The target is a bacterial cyclopropane-fatty-acyl-phospholipid synthase.

Target sequence: MDKERVVERLSWILNSPVSSPRYATKEFREEQFRFFENYVHFLQDNGFTTTEILKTDEQATEESQIKVGDLTPEGLKFYAFGVRKWREKYDRAKDKIKAINDFAFIEKKLKQFREQETK

Starting binder sequence: MYKKVIETLKKIIDIAEKSGVKGVEKMKERLKKLEESPDFDAIVEFEYYLADEMKKDKEALKKFMRELEKEDPKLYEYLLRFGFFELLQ

Modelled complex:
Amino acid sequence: MDKERVVERLSWILNSPVSSPRYATKEFREEQFRFFENYVHFLQDNGFTTTEILKTDEQATEESQIKVGDLTPEGLKFYAFGVRKWREKYDRAKDKIKAINDFAFIEKKLKQFREQETK
Amino acid sequence: MYKKVIETLKKIIDIAEKSGVKGVEKMKERLKKLEESPDFDAIVEFEYYLADEMKKDKEALKKFMRELEKEDPKLYEYLLRFGFFELLQ
Repeated sequence: MDKERVVERLSWILNSPVSSPRYATKEFREEQFRFFENYVHFLQDNGFTTTEILKTDEQATEESQIKVGDLTPEGLKFYAFGVRKWREKYDRAKDKIKAINDFAFIEKKLKQFREQETK
Repeated sequence: MYKKVIETLKKIIDIAEKSGVKGVEKMKERLKKLEESPDFDAIVEFEYYLADEMKKDKEALKKFMRELEKEDPKLYEYLLRFGFFELLQ
């Protein structure tokens, strides 16, 4: 798989033509930056990355991205299995701030993922 | 307020139809109902409904993405985020 292929770029969601006007607000942008930071640090802390996508106190920007080469092969699988489900939960949540900080959810996904991978 | 979003969803469905995606008739029917009473939560749910339906036929989805990239590169980039490209890892 091409290591330079982009899996995600924050500018995509921030500038999406299908987002409602609500998603173009300052609150929406701050939520995306904080959410990206949360799941990128989760990936890094659990050994799913090959690079340091974000330093410990680095803030995400519109240009922040994840490439295939930034993830281990297992990390790419977990990104699809767990991180995308976390975003789906956030997209549907009424309490957006609670959703982006719901580390219990992503920890549960990690446990499920590892159980599937041991077969 | 939601006119541009609805127009974009119509474009997605039109390209899907040309690409052989199955279930387009139901997609059009549900979009018509969404257009009558649009709101943010309904639009989000509709977008996930579209993605789930389009993933059912991987060959049609690949053709859809090729046609979309040619017609609307910015929308193509957005749909990458939702995994429309069968981003199995």

All structures and binding outcomes here come from computation, not experiment.

With F40->H, M54->L and L80->G, the binder is predicted to form its complex more readily than the starting design. H40 keeps the phenylalanine's packing against target S20, R22 and Y23 and adds a hydrogen bond to S20. G80 gives up packing on target W12, but its backbone hydrogen-bonds to target R84, and binder F85 reaches W12 as the pose shifts. Position 54 has no steady contact either way. The new hydrogen bonds may help, though no mutation is isolated. This candidate becomes the reference.

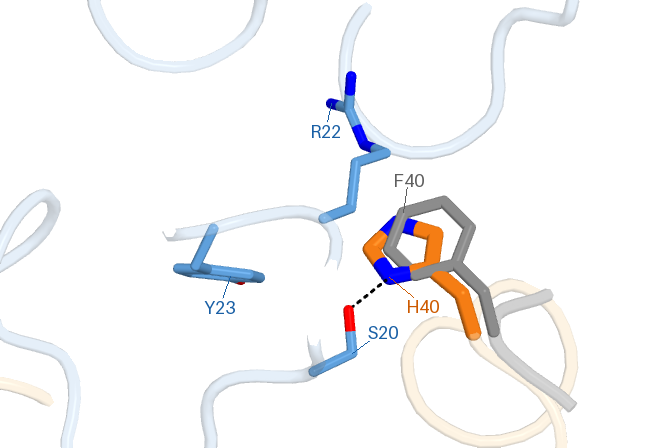
F40->H beside target S20, R22 and Y23, with the old side chain gray, the new one orange and target residues blue. Dashes in these pictures mark polar contacts in a single prediction; the text counts only contacts that most of the models share.

L9->F seems, in the model, to hurt binding severely. Binder L9 has no steady target contact, and the candidate has no reliable pose, so contacts do not explain the loss. The larger ring might disturb the binder's own packing.

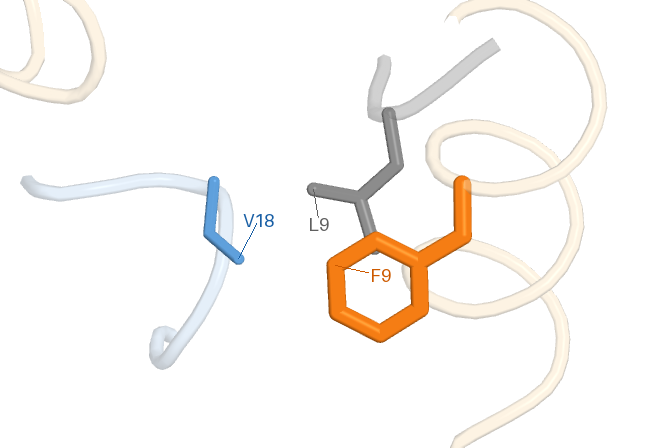
L9->F near target V18.

The predicted outcome of Y48->K, K74->E and Q89->E is a large loss of target engagement, with no dependable pose. In the reference, binder Y48 lies against target E88, D91 and R92 and hydrogen-bonds to D91, while the other two positions contribute little or no contact. Losing the ring is a plausible cause, even though lysine could pair with the acids.

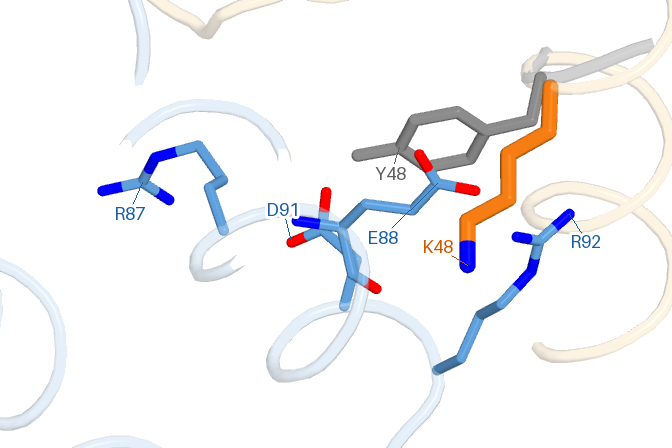
Y48->K, laid onto the reference pose, with target E88, D91 and R92.

The R81->E candidate is expected to bind less tightly than the reference. Binder R81 sits near the like-charged target R87, but forms a salt bridge to target D91 and a backbone hydrogen bond to target R84. E81 instead rests on target W12 in a shifted pose, and binder G80, F85 and E86 lose contacts. Any relief of repulsion apparently fails to offset these losses.

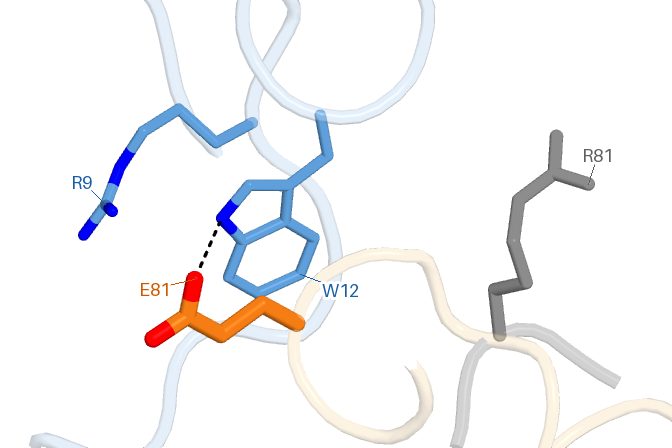
R81->E near target R9 and W12, with the old binder laid onto the new pose.

Adding H40->F, Y48->F and Y78->I should make binding far weaker, and the model finds no trustworthy pose. The two phenylalanines cannot make the side-chain hydrogen bonds to target S20 and D91, and isoleucine replaces a ring that covers target S16, P17 and V18. The damage cannot be assigned to one site.

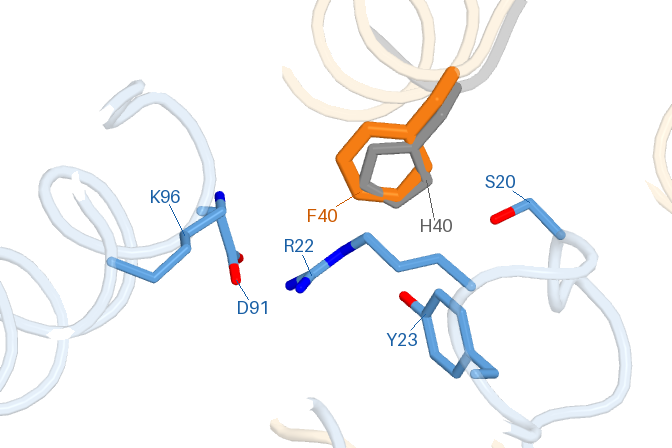
H40->F, laid onto the reference pose, with target S20, R22 and Y23.

Next to the reference, the candidate with H40->D, Y48->F and G80->L is predicted to bind much worse. Its pose is uncertain. All three original residues hydrogen-bond to the target, at S20, D91 and R84 respectively, and aspartate also lacks the ring that packs on target R22 and Y23.

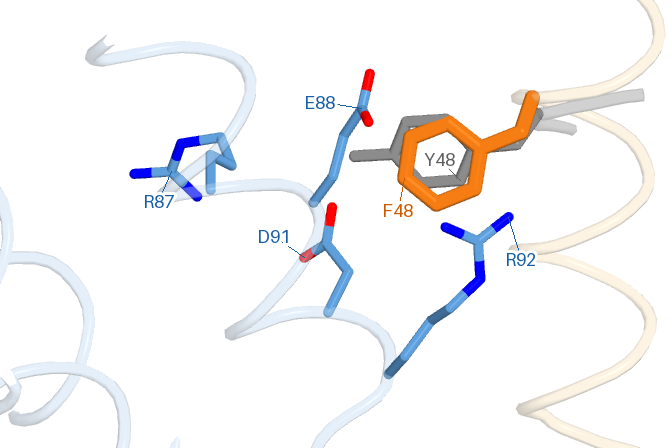
Y48->F beside target E88, D91 and R92.

With E45->I and G80->A, the complex is expected to form less readily. Binder E45 packs on target R92 and forms a salt bridge with it, whereas uncharged I45 only grazes it. A80 loses the backbone hydrogen bond to target R84, and the shifted pose separates binder E77 from target W12. New packing by binder R81 and F82 apparently does not compensate.

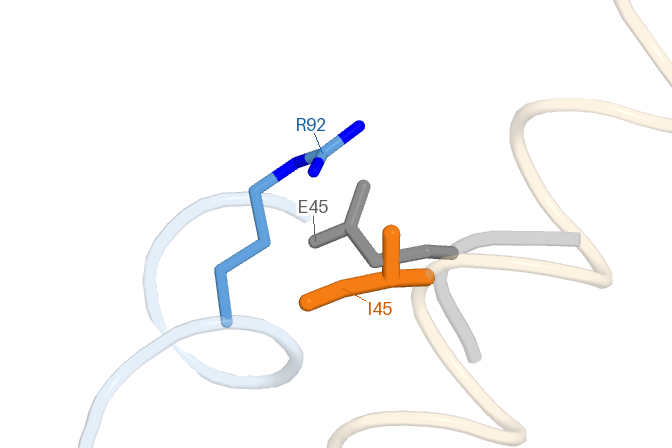
E45->I beside target R92.

E45->T with Y48->M seems to hurt modelled binding badly, leaving no reliable pose. Threonine cannot keep the salt bridge to target R92, and methionine lacks the hydroxyl that bonds to target D91. Removing both from one turn of binder helix probably leaves this charged patch poorly matched.

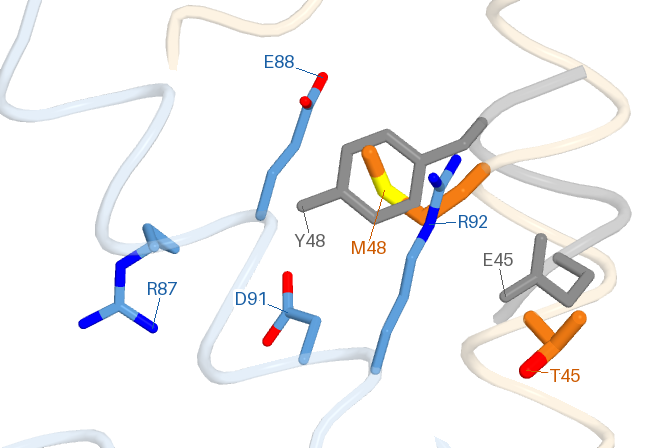
Y48->M and E45->T beside target E88, D91 and R92.

The computed outcome of G80->L and F82->R is a loss of engagement. L80 gives up the backbone hydrogen bond to target R84 without gaining a steady contact. R82 only brushes target W12 and R84, little more than the phenylalanine does. The pose shifts, and binder E77 again leaves W12. Both posed candidates that replace G80 move this way, suggesting that glycine suits this helix end, though each carries a second mutation.

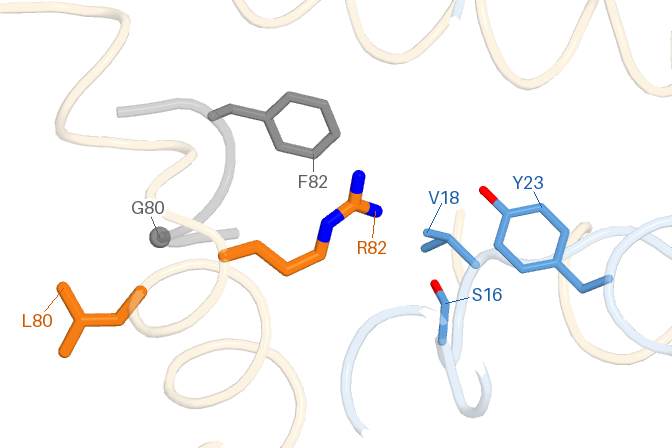
F82->R and G80->L with target S16, V18 and Y23, the old binder laid onto the new pose.

The candidate with Y2->N and Y48->F is predicted to bind far less tightly than the reference and has no settled pose. Asparagine removes the ring that binder Y2 lays on target S20 and P21, while phenylalanine removes the hydroxyl that bonds to target D91. Either change could be responsible.

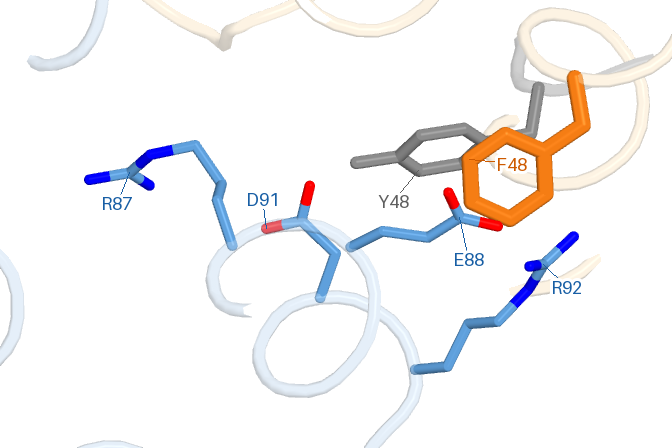
Y48->F, laid onto the reference pose, with target E88, D91 and R92.

Adding Y2->L and E45->L should make binding much weaker. The model cannot place this candidate with confidence, even though binder Y48 is intact. Leucine may cover target S20 and P21 less well than a flat ring, and it cannot pair with the charge of target R92.

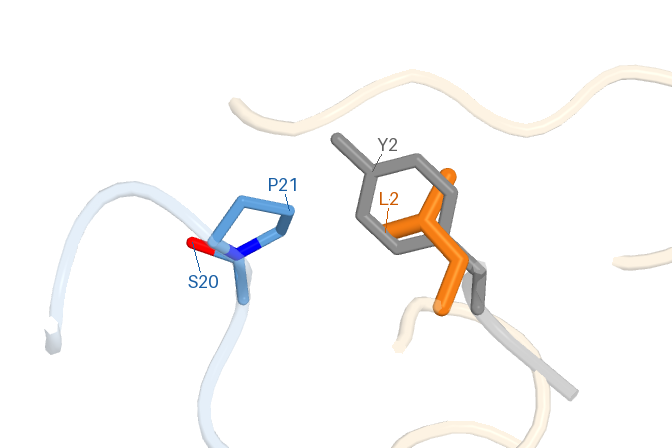
Y2->L, laid onto the reference pose, with target S20 and P21.

Next to the reference, the F85->M candidate is predicted to bind better. Binder F85 packs on target W12, whereas M85 makes only glancing contact with target R5. Binder T8 gains a hydrogen bond to the backbone of target P17, but the G80 hydrogen bond and some packing by binder E45 and E86 disappear. The contacts do not clearly explain the gain. This candidate becomes the reference.

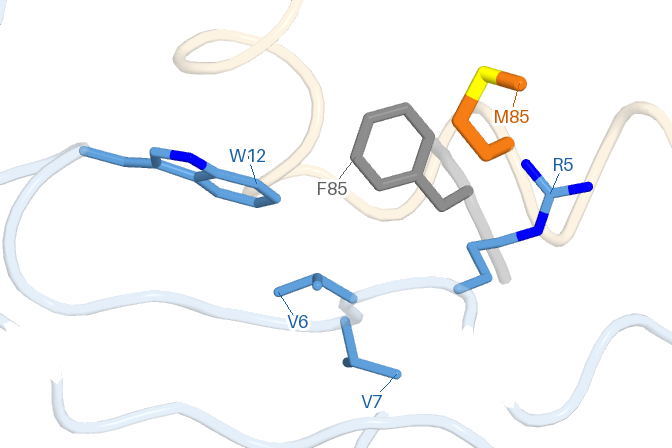
F85->M near target R5, V6, V7 and W12.

If this reference undergoes R81->E, its complex is predicted to form far less readily. The salt bridge to target D91 and the backbone bond to target R84 are lost again, and E81 scarcely reaches target W12 and R84. Binder Y78 also trades target I13 and V18 for W12 and N15. Two losses from the same single mutation suggest that an acid is unsuitable here, perhaps because D91 is nearby.

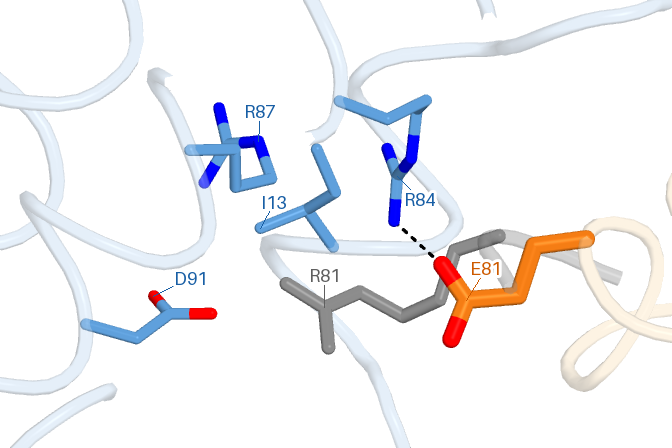
R81->E with target I13, R84, R87 and D91.

L75->I with F82->P seems to help binding in the model. Position 75 packs on target P17 before and after. P82 packs on target V7 and W12, where the phenylalanine merely brushes target R84. Binder I43 gains target V18, and binder Y78 adds packing on W12 and a hydrogen bond to target S16, although E77, Y78 and R81 each lose a contact. The compact proline may seat well on this nonpolar patch, but its effect is not isolated. Both mutations join the reference.

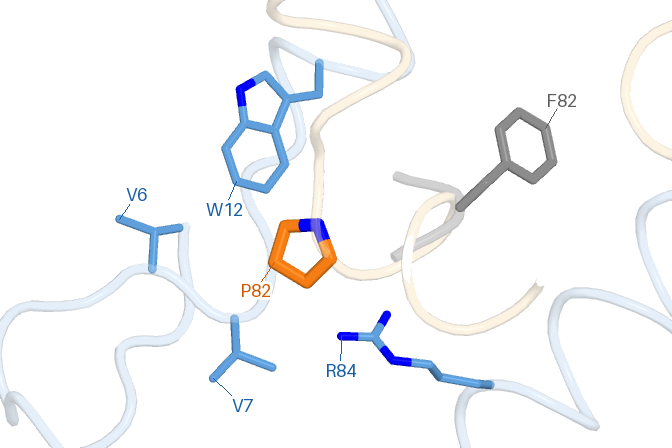
F82->P beside target V7 and W12, with the old binder laid onto the new pose.

The predicted outcome of Y48->W is a large loss of engagement. W48 keeps the packing on target E88, D91 and R92 and a hydrogen bond to D91, and even reaches target R84. However, binder E86 loses its packing and salt bridge with R84, and binder Y78 leaves target W12. The bulkier ring may disrupt neighboring interactions despite its own good contacts.

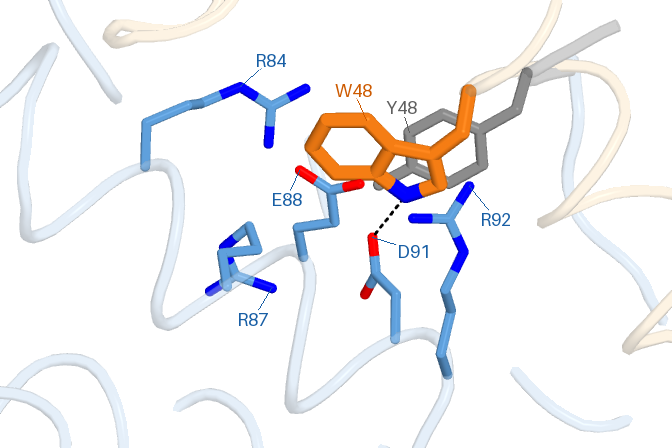
Y48->W beside target R84, E88, D91 and R92.

The candidate with I43->N and V44->A is expected to bind far less tightly than the reference. N43 replaces packing on target V18 and S20 with a hydrogen bond to the V18 backbone, and the smaller A44 still touches target D91. Binder D41 gains a salt bridge to target K96, but binder T8, H40 and Y78 lose contacts. The new polar interactions appear to be poor substitutes for nonpolar bulk.

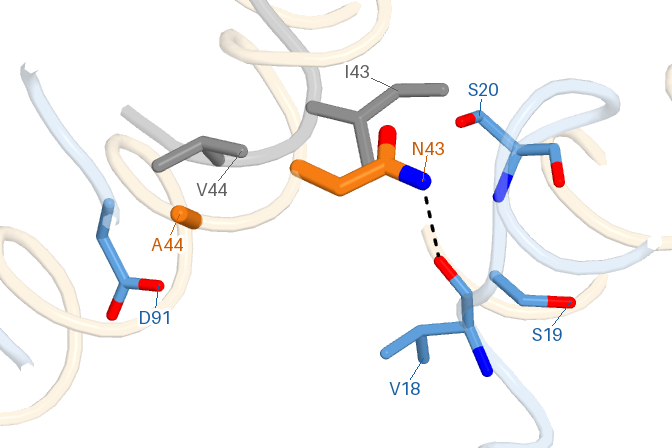
I43->N and V44->A with target V18, S20 and D91.

Adding I12->W and Y78->L should make binding far weaker. The new binder tryptophan packs on target V18, which the isoleucine hardly reaches. Binder Y78 spans target W12, S16, P17 and V18 and hydrogen-bonds to S16, but L78 keeps only P17. The pose shifts, and binder T8, I43 and P82 lose their respective contacts with target P17, V18 and V7. Losing the tyrosine is a likely cause, though the tryptophan may also displace the binder.

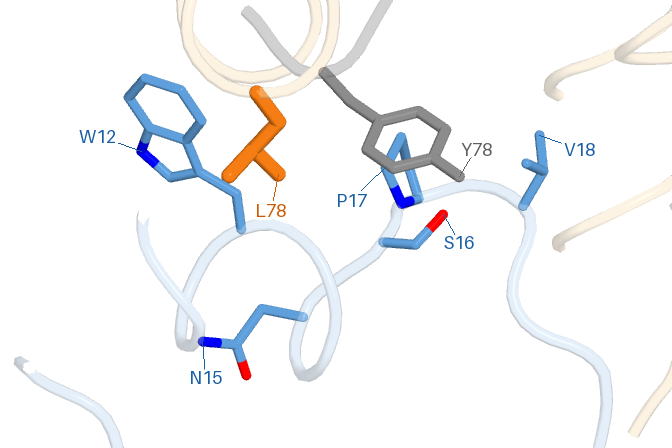
Y78->L with target W12, S16, P17 and V18.

Next to the reference, the candidate with Y2->D, Y48->L and P82->T is predicted to bind much worse, with no credible pose. The mutations replace rings at three separate target patches: S20 and P21, E88 to R92, and V7 and W12. Their effects cannot be separated.

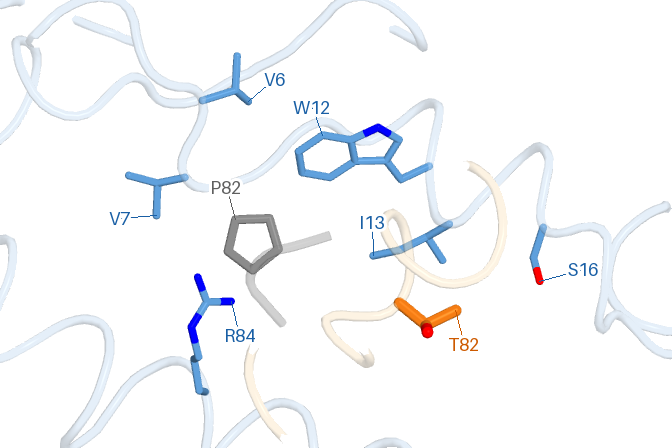
P82->T, laid onto the reference pose, with target V7, W12 and R84.

The best design carries F40->H, M54->L, L75->I, L80->G, F82->P and F85->M. It is predicted to bind far better than the starting design, and its interface is modelled with confidence.

Final binder sequence: MYKKVIETLKKIIDIAEKSGVKGVEKMKERLKKLEESPDHDAIVEFEYYLADELKKDKEALKKFMRELEKEDPKIYEYLGRPGFMELLQ

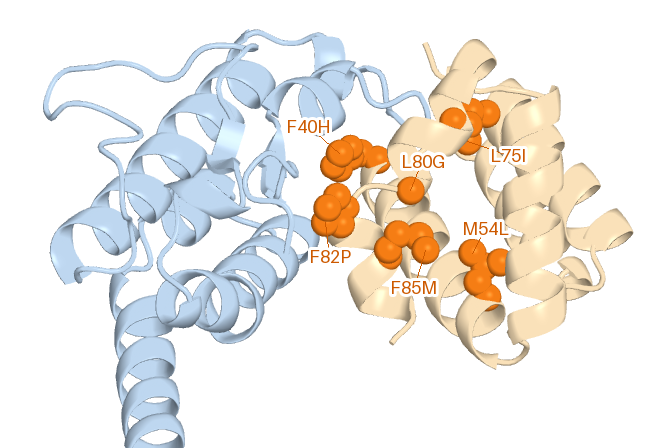
The whole final complex, with the target pale blue, the binder pale orange and side chains that differ from the start as orange spheres.

The predictions favor a binder that covers two regions of this target. Along target V7 to Y23, they favor rings and nonpolar side chains with a few hydrogen bonds. Binder Y2 lies on S20 and P21, H40 bonds to S20 and covers R22 and Y23, and T8 bonds to the P17 backbone. Binder V5 and I43 pack on V18, I75 on P17, and P82 on V7 and W12, while Y78 spans W12 and S16 to V18.

On the charged helix from target R84 to R92, they favor tyrosine at binder position 48 and valine at 44 against D91, with glutamates at 45 and 86 paired to R92 and R84. Arginine is preferred over glutamate at 81, although it finally packs on target W12 without its earlier salt bridge. Glycine at 80 and methionine at 85 are favored without steady final contacts.

The changes to avoid are an acid at binder position 81 and larger rings at 9 and 48, each predicted to weaken binding on its own. Replacing the tyrosines at 2, 48 or 78, removing the charge at 45, or reducing nonpolar bulk at 43 and 44 is also disfavored, though that evidence comes mostly from combined mutations.